# Mutating a nanobody against an XRE family regulator

A site that mixes helices and loops poses a double chemical problem: a binder must cover nonpolar and aromatic surfaces while accommodating charged side chains and backbone groups that would otherwise bond with water. Here that site belonged to an XRE family transcriptional regulator from Eubacteriales, possibly a single domain of it, and the binder was a nanobody of 117 residues. All structures and binding outcomes below were computed, not measured.

Target sequence: MKESFSKKAVGERLKGFRLSMHMTQKEFAEEMHWDVNTYRKIETGCSLLTSDKAQMLYDKYEIDITYLLTGNKPDFDNHLRQLWLTASRVEKKLILARLISYVEEML

Starting nanobody: QVQLAESGGGLVQPGGSLRLSCSASGGYSEILGIGWYRQAPGKQRELVASIANEVFGGTNYADSVKGRFTISRDNVEKRVYLEMNNLKPEDTAVYYCNAALLRSSYWGQGTQVTVSS

Structure prediction before any mutation:
């Protein structure tokens, strides 16, 4: 829960994704046009995977960003999914803001 | 232990299509992703496409095959497919699948793809 949001937990999931793509750290960083040393720090949890970098991963690989950032699998909770699907645009923005706040508190 | 078997290779004319299949047995739930590699005579083995398990999601392609090749997965049959379209003579190679796990990887035996006029 809290531990799944940590920089270390995010870095471990990112490592798993890189391995799933059959790439070394250098190859992966080069594909993303990221500094290799910065990438290594993100993987070990010494640096934060920023939201703009997470978006770049989604754009390139279509990975599950929710899982990467939180450890939660897509479509796990019918109640949460139904809440999101029925929420207004204003309500969706509120839900996102609270989720971001919780993640930030656990860092 | 993961065991992999490739199939679907063959001889095809330029512009043609083939579908390769990689079946996995043993340890499927531990596989993080499956990649297709190819090795032409006298050349280094190179990654062509990869697909993550359903936990991660996501695919990746070498620039030389983007738009022509599509990788996909069937978790029920425990198979990964490589759809190869608009094939060119430079695509001629032995194609291998590789299963990546956290601390290990496993190779299939390879399947020959030949693109010749």
């Amino acid at each position: 829960m809290k531990e799944s949001f940590s920089k270390k937990a995010v870095g471990e999931r990112l490592k798993g994704f890189r391995l799933s793509m059959h790439m070394t750290q250098k190859e992966f960083a080069e594909e993303m046009h990221w500094d290799v040393n910065t990438y290594r720090k993100i993987e070990t949890g010494c640096s934060l995977l920023t939201s703009d970098k997470a978006q770049m991963l989604y754009d390139k690989y279509e990975i599950d960003i929710t899982y990467l950032l939180t450890g939660n699998k897509p479509d796990f909770d019918n109640h949460l999914r139904q809440l999101w699907l029925t929420a207004s645009r204003v309500e969706k923005k509120l839900i996102l803001a609270r989720l971001i706040s919780y993640v930030e508190e656990m860092l | 232990q993961v065991q992999l078997a490739e199939s679907g290779g063959g001889l095809v004319q330029p512009g043609g299509s083939l579908r390769l299949s990689c079946s996995a047995s043993g340890g499927y739930s531990e596989i993080l992703g499956i990649g297709w590699y190819r090795q032409a005579p006298g050349k280094q083995r190179e990654l062509v496409a990869s697909i993550a398990n359903e936990v991660f999601g996501g695919t990746n392609y070498a620039d030389s095959v983007k738009g022509r090749f599509t990788i996909s997965r069937d978790n029920v049959e425990k198979r990964v497919y490589l759809e190869m379209n608009n094939l060119k003579p430079e695509d001629t190679a032995v194609y291998y699948c590789n299963a990546a796990l956290l601390r290990s990887s496993y190779w299939g035996q390879g399947t020959q793809v030949t693109v010749s006029s």

Numbering runs sequentially along each chain, without an antibody numbering scheme. Each step mutated the nanobody and was compared with the reference, the best design up to that point.

## Step 1: p.Val55Asn

Val55, in CDR2, rested against the target's Tyr67. With asparagine there, the modelled interface improved, and the variant became the reference. Asn55 kept the same aromatic neighbour, so the contacts did not explain the gain. A small polar amide may have suited the surroundings better than a branched hydrocarbon.

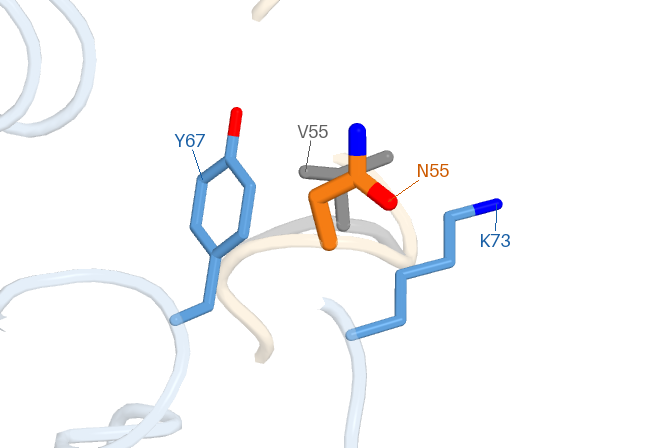
p.Val55Asn near target Tyr67 and Lys73, with the old side chain gray, the new one orange and target residues blue. Each close-up shows one of several predicted models, with close polar atoms joined by dashes; the text goes by what most predictions agree on, which may be fewer bonds.

## Step 2: p.Phe56Asp + p.Thr59Arg

In CDR2, Phe56 lay against target Arg13, Gly16, Phe17 and Tyr67 and formed a backbone hydrogen bond with Asp64, while Thr59 grazed Met21 and Tyr61. The pair scored far below the reference and was discarded. Asp56 found no steady partner, and Arg59 only brushed Met21. The pose shifted, losing further contacts with target Phe17, Tyr61 and Tyr67. Exchanging a well-seated ring for a carboxylate was a plausible cause, although the two mutations could not be separated.

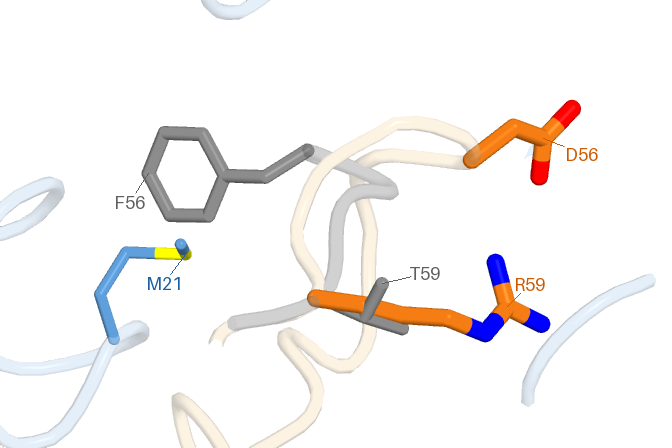
p.Phe56Asp + p.Thr59Arg near target Met21, with the old binder superimposed on the new pose.

## Step 3: p.Phe56Tyr

This mutation added a hydroxyl to the ring seated among target Arg13, Gly16, Phe17 and Tyr67. Predicted binding was essentially unchanged, so the reference kept Phe56. Tyrosine preserved the earlier contacts, reached Ile63 and hydrogen-bonded to the backbone of Arg13. That bond may only have repaid the cost of taking the hydroxyl out of water.

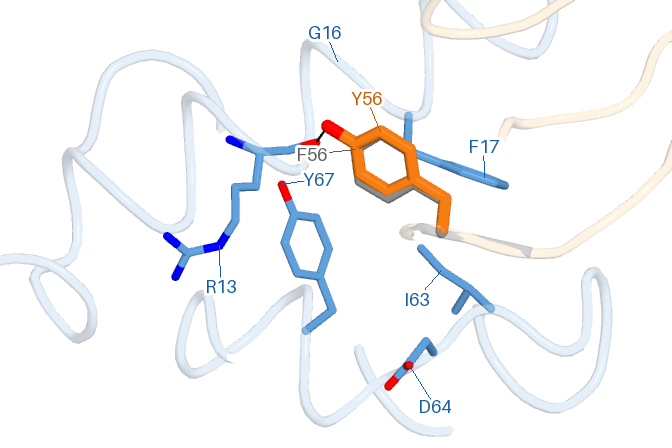
p.Phe56Tyr among target Arg13, Gly16, Phe17, Ile63, Asp64 and Tyr67.

## Step 4: p.Gly35Lys

Gly35, in CDR1, made only glancing contact with target His22. Lysine was predicted to weaken binding greatly and was dropped. The variant could not be placed reliably on the target, so any explanation was tentative, but a long, positively charged side chain may have been hard to accommodate beside the histidine.

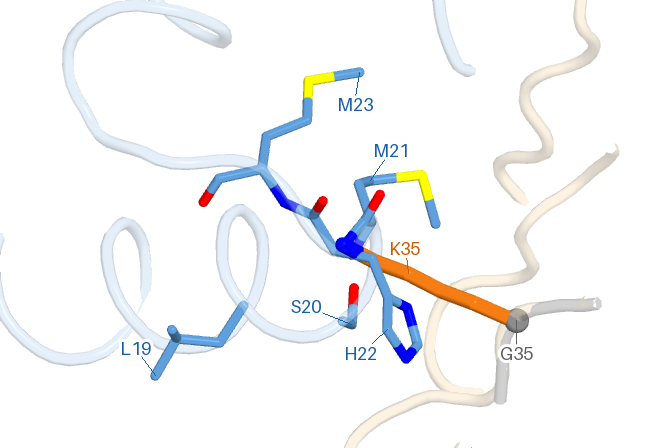
p.Gly35Lys laid onto the earlier pose, beside target Leu19 through Met23.

## Step 5: p.Gly33Ala

Nearby in CDR1, Gly33 skimmed target Ser20 and His22. Adding a methyl group made the modelled interface deteriorate sharply, and glycine stayed. No dependable pose emerged. Sensitivity to so small an addition suggested either very little room or a backbone shape that favored glycine.

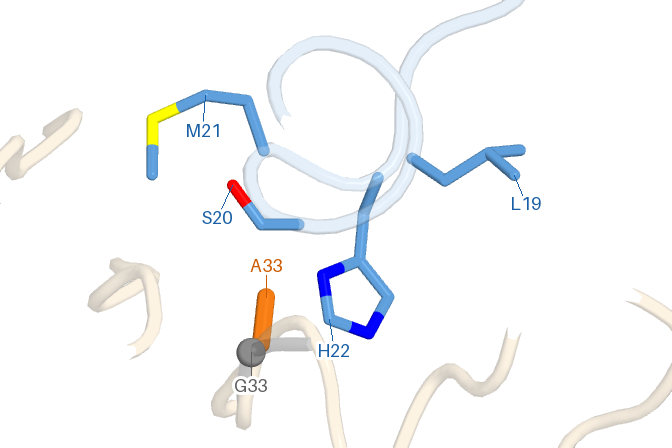
p.Gly33Ala laid onto the earlier pose, beside target Leu19 through His22.

## Step 6: p.Gly57Trp

Gly57 of CDR2 lay at the fringe of target Phe17 and Ile63. The tryptophan variant scored far below the reference and was set aside. Its placement was uncertain. Despite those hydrophobic neighbours, an indole may have crowded the loop or disturbed the turn that positioned binder Phe56.

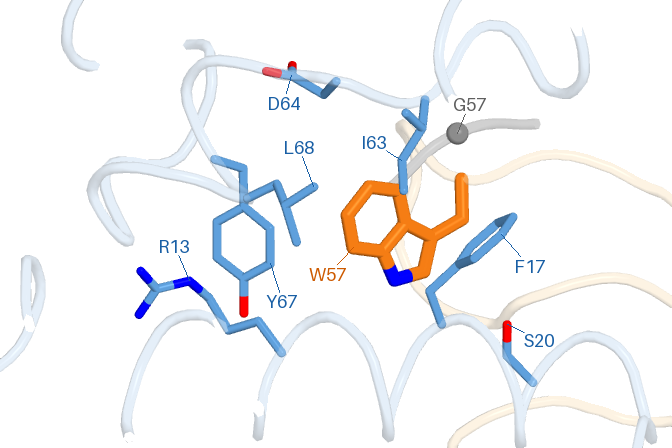
p.Gly57Trp with target Arg13, Phe17, Ile63, Asp64 and Tyr67 among its neighbours.

## Step 7: p.Glu54Ala

Glu54, also in CDR2, had only a faint contact with target Lys73. Trimming it to alanine was predicted to weaken binding severely, so glutamate remained. Ala54 showed the same faint contact, which left the loss unexplained. The carboxylate might have supplied longer-range attraction or supported the loop's shape.

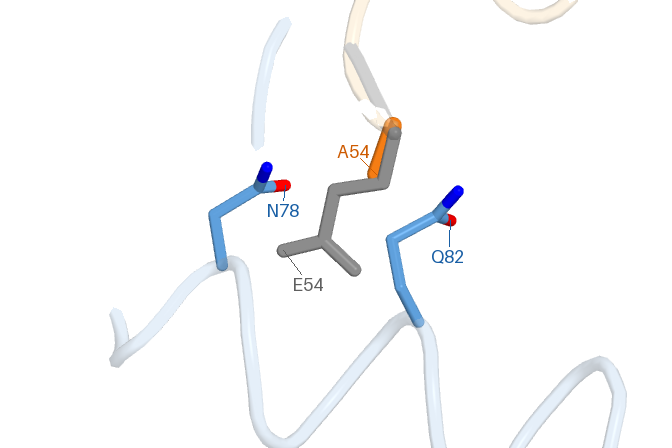
p.Glu54Ala with target Asn78 and Gln82, the old binder superimposed on the new pose.

## Step 8: p.Ile51His

Ile51, near the start of CDR2, brushed target Ser20 and Met21. With histidine, the modelled interface deteriorated badly, and the reference stood. The model settled on no trustworthy arrangement. This position commonly faces a nanobody's core, so a ring might have disrupted the support beneath the loop.

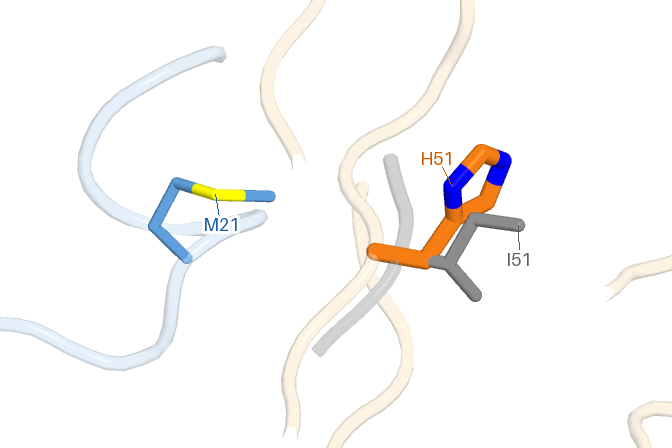
p.Ile51His laid onto the earlier pose, near target Met21.

## Step 9: p.Phe56Tyr + p.Leu102Met

Phe56 still sat against target Arg13, Gly16, Phe17 and Tyr67, while Leu102 in CDR3 just reached Leu19. Together the mutations were predicted to strengthen binding, and both entered the reference. Tyr56 again bonded to the Arg13 backbone, and Met102 settled against target Lys15, its flexible chain perhaps following the lysine's hydrocarbon stem. Since tyrosine alone had been neutral, methionine appeared to make the difference, though it was never tested without Tyr56.

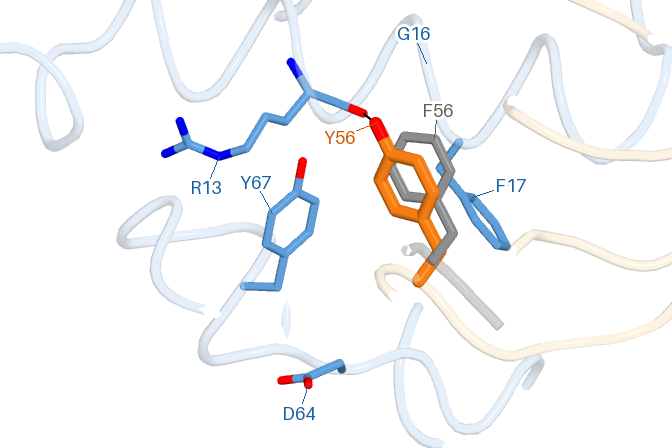
p.Phe56Tyr among target Arg13, Gly16, Phe17, Asp64 and Tyr67.

## Step 10: p.Gly57Lys

Gly57, still marginally in touch with target Phe17 and Ile63, was changed to lysine. The variant scored below the reference and was not kept. Lys57 did form a salt bridge with target Asp64, but that evidently fell short of compensating. As with tryptophan, the loop may have paid for losing glycine's compactness or backbone freedom.

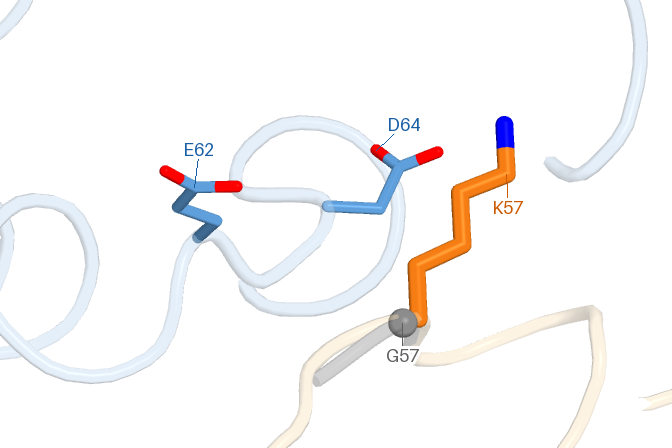
p.Gly57Lys near target Glu62 and Asp64.

## Step 11: p.Ile51Phe

Phenylalanine replaced the isoleucine that skirted target Ser20 and Met21. Predicted binding weakened greatly, and Ile51 was retained. Phe51 made the same light contacts, so the interface offered no explanation. With both a polar and a nonpolar ring faring poorly, shape within the nanobody seemed more important than hydrophobicity alone.

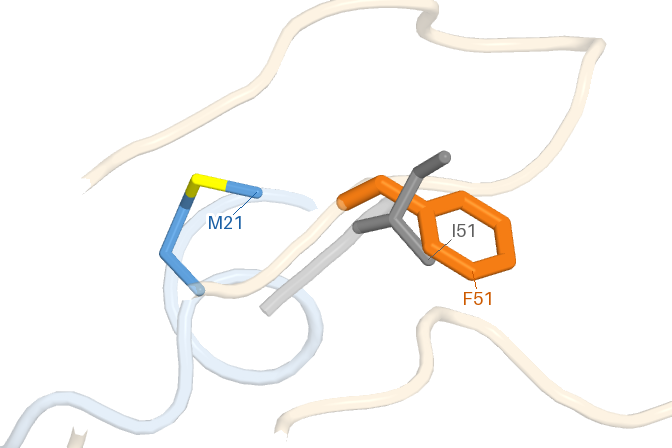
p.Ile51Phe near target Met21.

## Step 12: p.Asn55Ile + p.Tyr56Phe

In the current reference, Asn55 contacted target Tyr67 and Lys73, and Tyr56 held its ring contacts and its bonds to Arg13 and Asp64. The modelled interface deteriorated, and neither mutation was carried forward. Ile55 stayed against Tyr67 and gained a backbone hydrogen bond to Lys73. However, Phe56 lost Arg13 and Asp64, and binder Ala52 left target Phe17. The loop appeared less well seated, though neither mutation could be singled out.

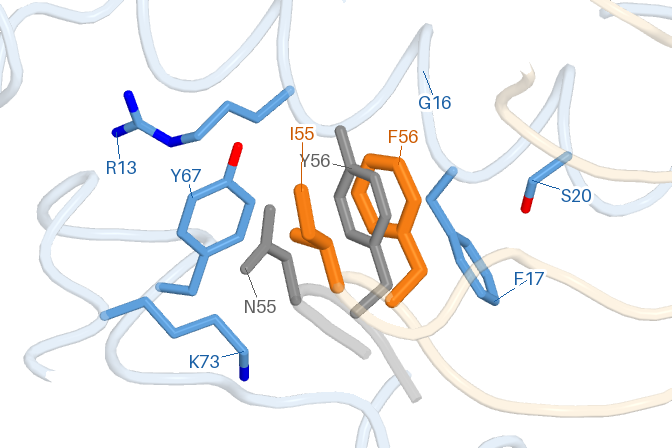
p.Asn55Ile + p.Tyr56Phe with target Arg13, Gly16, Phe17, Ser20, Tyr67 and Lys73.

## Step 13: p.Gly33Lys

Lysine was next placed at Gly33, on the edge of target Ser20 and His22. It scored far below the reference and was rejected. As with alanine, the complex had no reliable geometry. Similar results for a tiny side chain and a long one suggested that glycine itself mattered here.

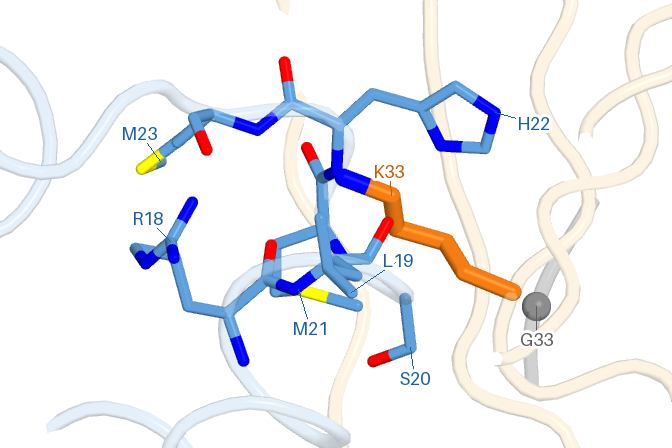
p.Gly33Lys laid onto the earlier pose, beside target Arg18 through Met23.

## Step 14: p.Glu54Ile

Glu54, in loose contact with target Lys73, was exchanged for isoleucine. This was predicted to weaken binding, and the reference was unchanged. Ile54 leaned on target Ser20 and binder Ser50 traded Met21 for His22, while Ala52 and Asn55 lost target Phe17 and Tyr67, respectively. Together with the alanine result, this hinted that glutamate helped keep CDR2 in position.

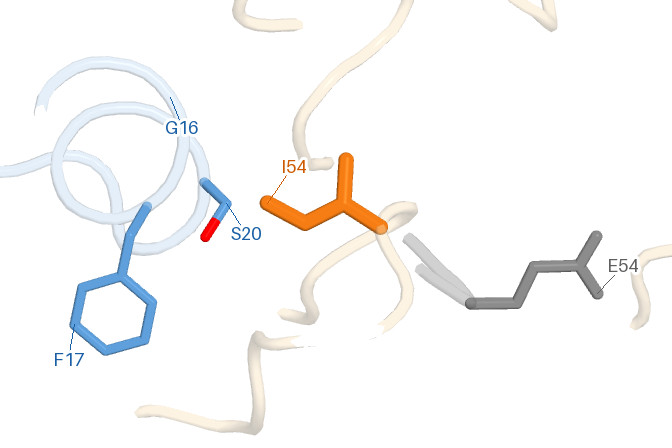
p.Glu54Ile near target Gly16, Phe17 and Ser20, with the old binder superimposed on the new pose.

## Step 15: p.Tyr56Gly

This mutation removed the ring lying against target Arg13, Gly16, Phe17 and Tyr67. The modelled interface deteriorated, so Tyr56 stayed. Gly56 merely grazed Tyr61 and Glu62, and the pose moved. Binder Met102 picked up target Glu12 and Gly16, but Ala52 and Asn55 lost their aromatic partners. The ring therefore seemed to anchor its neighbours too.

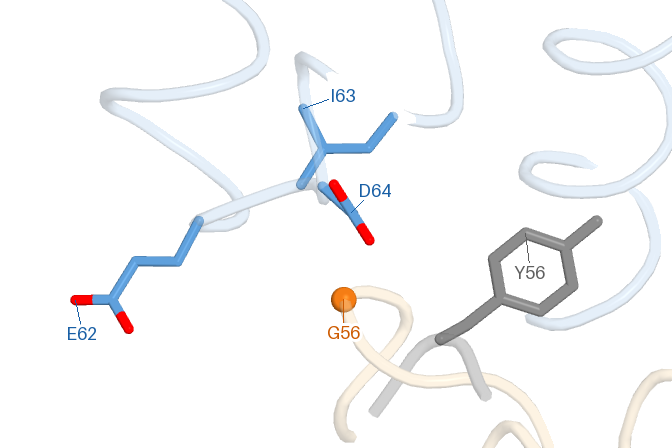
p.Tyr56Gly near target Glu62, Ile63 and Asp64, with the old binder superimposed on the new pose.

## Step 16: p.Asn55His

Asn55, touching both Tyr67 and Lys73 of the target, became histidine. The variant scored below the reference and went no further. His55 kept Tyr67 but lost Lys73. Since asparagine had also outscored valine, its compact amide may have fitted this spot better than either a ring or a branched hydrocarbon.

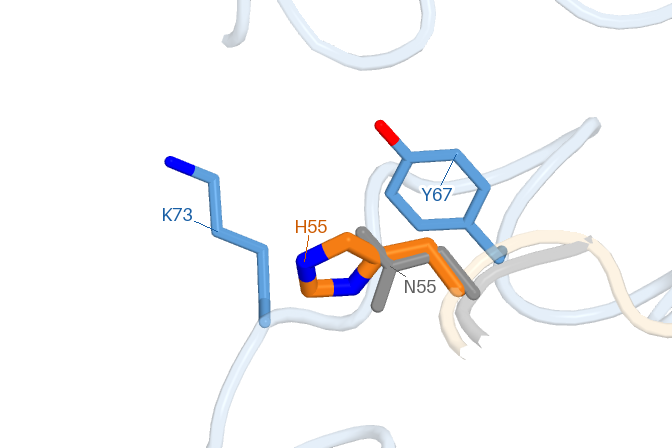
p.Asn55His near target Tyr67 and Lys73.

## Step 17: p.Ser50Arg + p.Thr59Gly

Ser50 in CDR2 lay against target Met21 and hydrogen-bonded to its backbone, while Thr59 lightly touched Met21 and Tyr61. The pair scored about level with the reference and was not adopted. Arg50 stayed against Met21 but bonded to the Ser20 backbone, and binder Gly58 and Gly59 made backbone bonds with target Glu62 and Tyr61. Meanwhile, binder Leu32 lost Gly16, and framework Tyr37 and Leu47 lost His22. Gains and losses apparently cancelled.

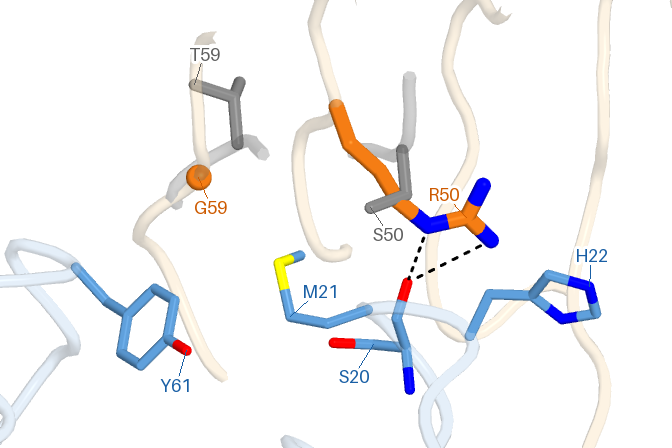
p.Ser50Arg + p.Thr59Gly with target Ser20, Met21, His22 and Tyr61.

## Step 18: p.Gly35Gln

Gly35, still only skimming target His22, was changed to glutamine. The modelled interface improved, making this variant the reference. Gln35 pressed against His22 and hydrogen-bonded to the Ser20 backbone. Binder Tyr37 switched from packing to hydrogen bonding with His22, and Thr59 gained a backbone bond with Tyr61, although Leu32 lost Gly16 and Leu47 lost His22. The position thus had room for a side chain, and a neutral amide probably satisfied its polar surroundings where lysine had not.

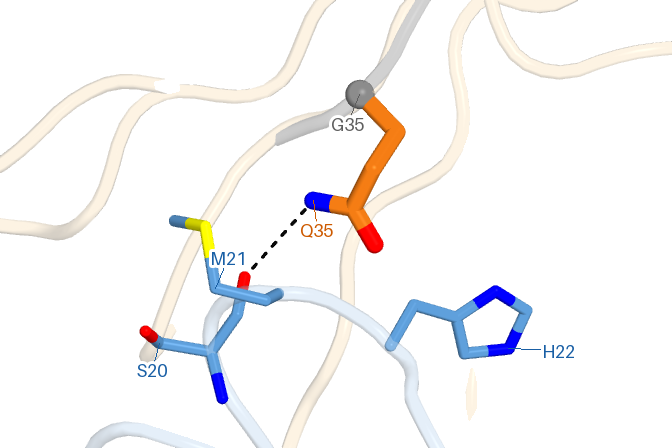
p.Gly35Gln beside target Ser20, Met21 and His22, with the old binder superimposed on the new pose.

## Step 19: p.Arg103Ser

Arg103 in CDR3 had no persistent contact with the target. Serine left predicted binding about the same, and the reference kept arginine. Ser103 also had no lasting partner, consistent with a position outside the interface.

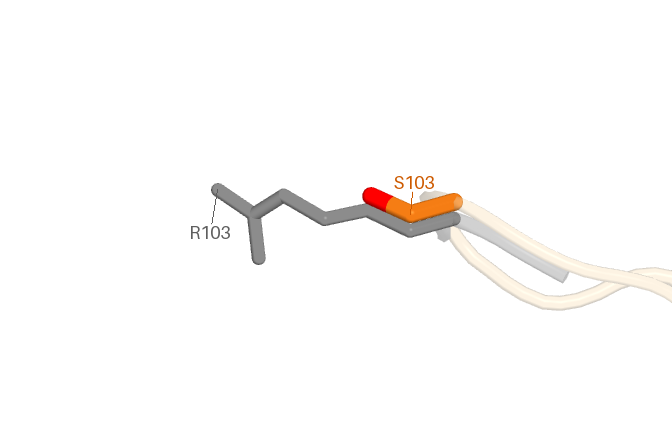
p.Arg103Ser, with no target residue close enough to be drawn.

## The final design

The best design came from step 18 and carried p.Gly35Gln + p.Val55Asn + p.Phe56Tyr + p.Leu102Met. It scored far above the starting nanobody, with a confidently modelled interface.

Final nanobody: QVQLAESGGGLVQPGGSLRLSCSASGGYSEILGIQWYRQAPGKQRELVASIANENYGGTNYADSVKGRFTISRDNVEKRVYLEMNNLKPEDTAVYYCNAALMRSSYWGQGTQVTVSS

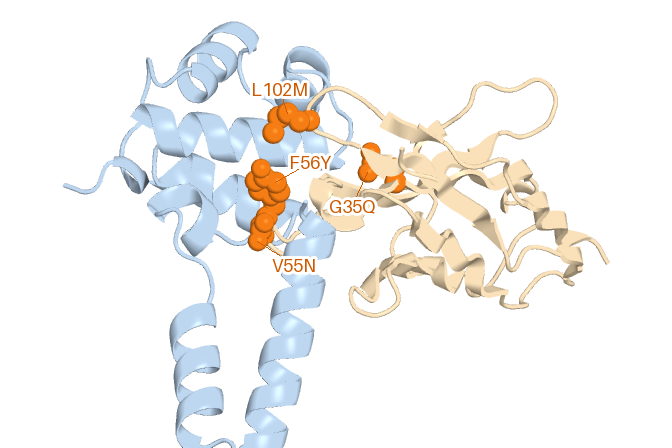
The final complex, with the target pale blue, the binder pale orange and the mutated side chains as orange spheres.

## What the predictions favored for this target

The predictions favored an aromatic ring at binder position 56, lying against target Arg13, Gly16, Phe17 and Tyr67 with a backbone bond to Asp64. Phenylalanine and tyrosine performed alike when compared directly. Around that anchor, Asn55 met Tyr67 and Lys73, Ala52 met Phe17, and the backbones of Glu54 and Thr59 bonded with Lys73 and Tyr61.

A second patch, from target Leu19 to His22, favored a neutral amide at binder position 35, supported by Leu32, Tyr37, Ser50 and Ala100. Methionine was preferred at 102 alongside Tyr56, although neither its Lys15 contact nor the tyrosine's bond to Arg13 stood out in the final model.

The models disfavored removing the ring at 56, adding side chains at Gly33 or Gly57, placing rings at 51, putting nonpolar residues at 54, and using lysine at 35 or histidine at 55. Several of these positions made little contact with the target, so the predictions favored preserving the residues likely to shape the loops, even when a replacement offered a new salt bridge.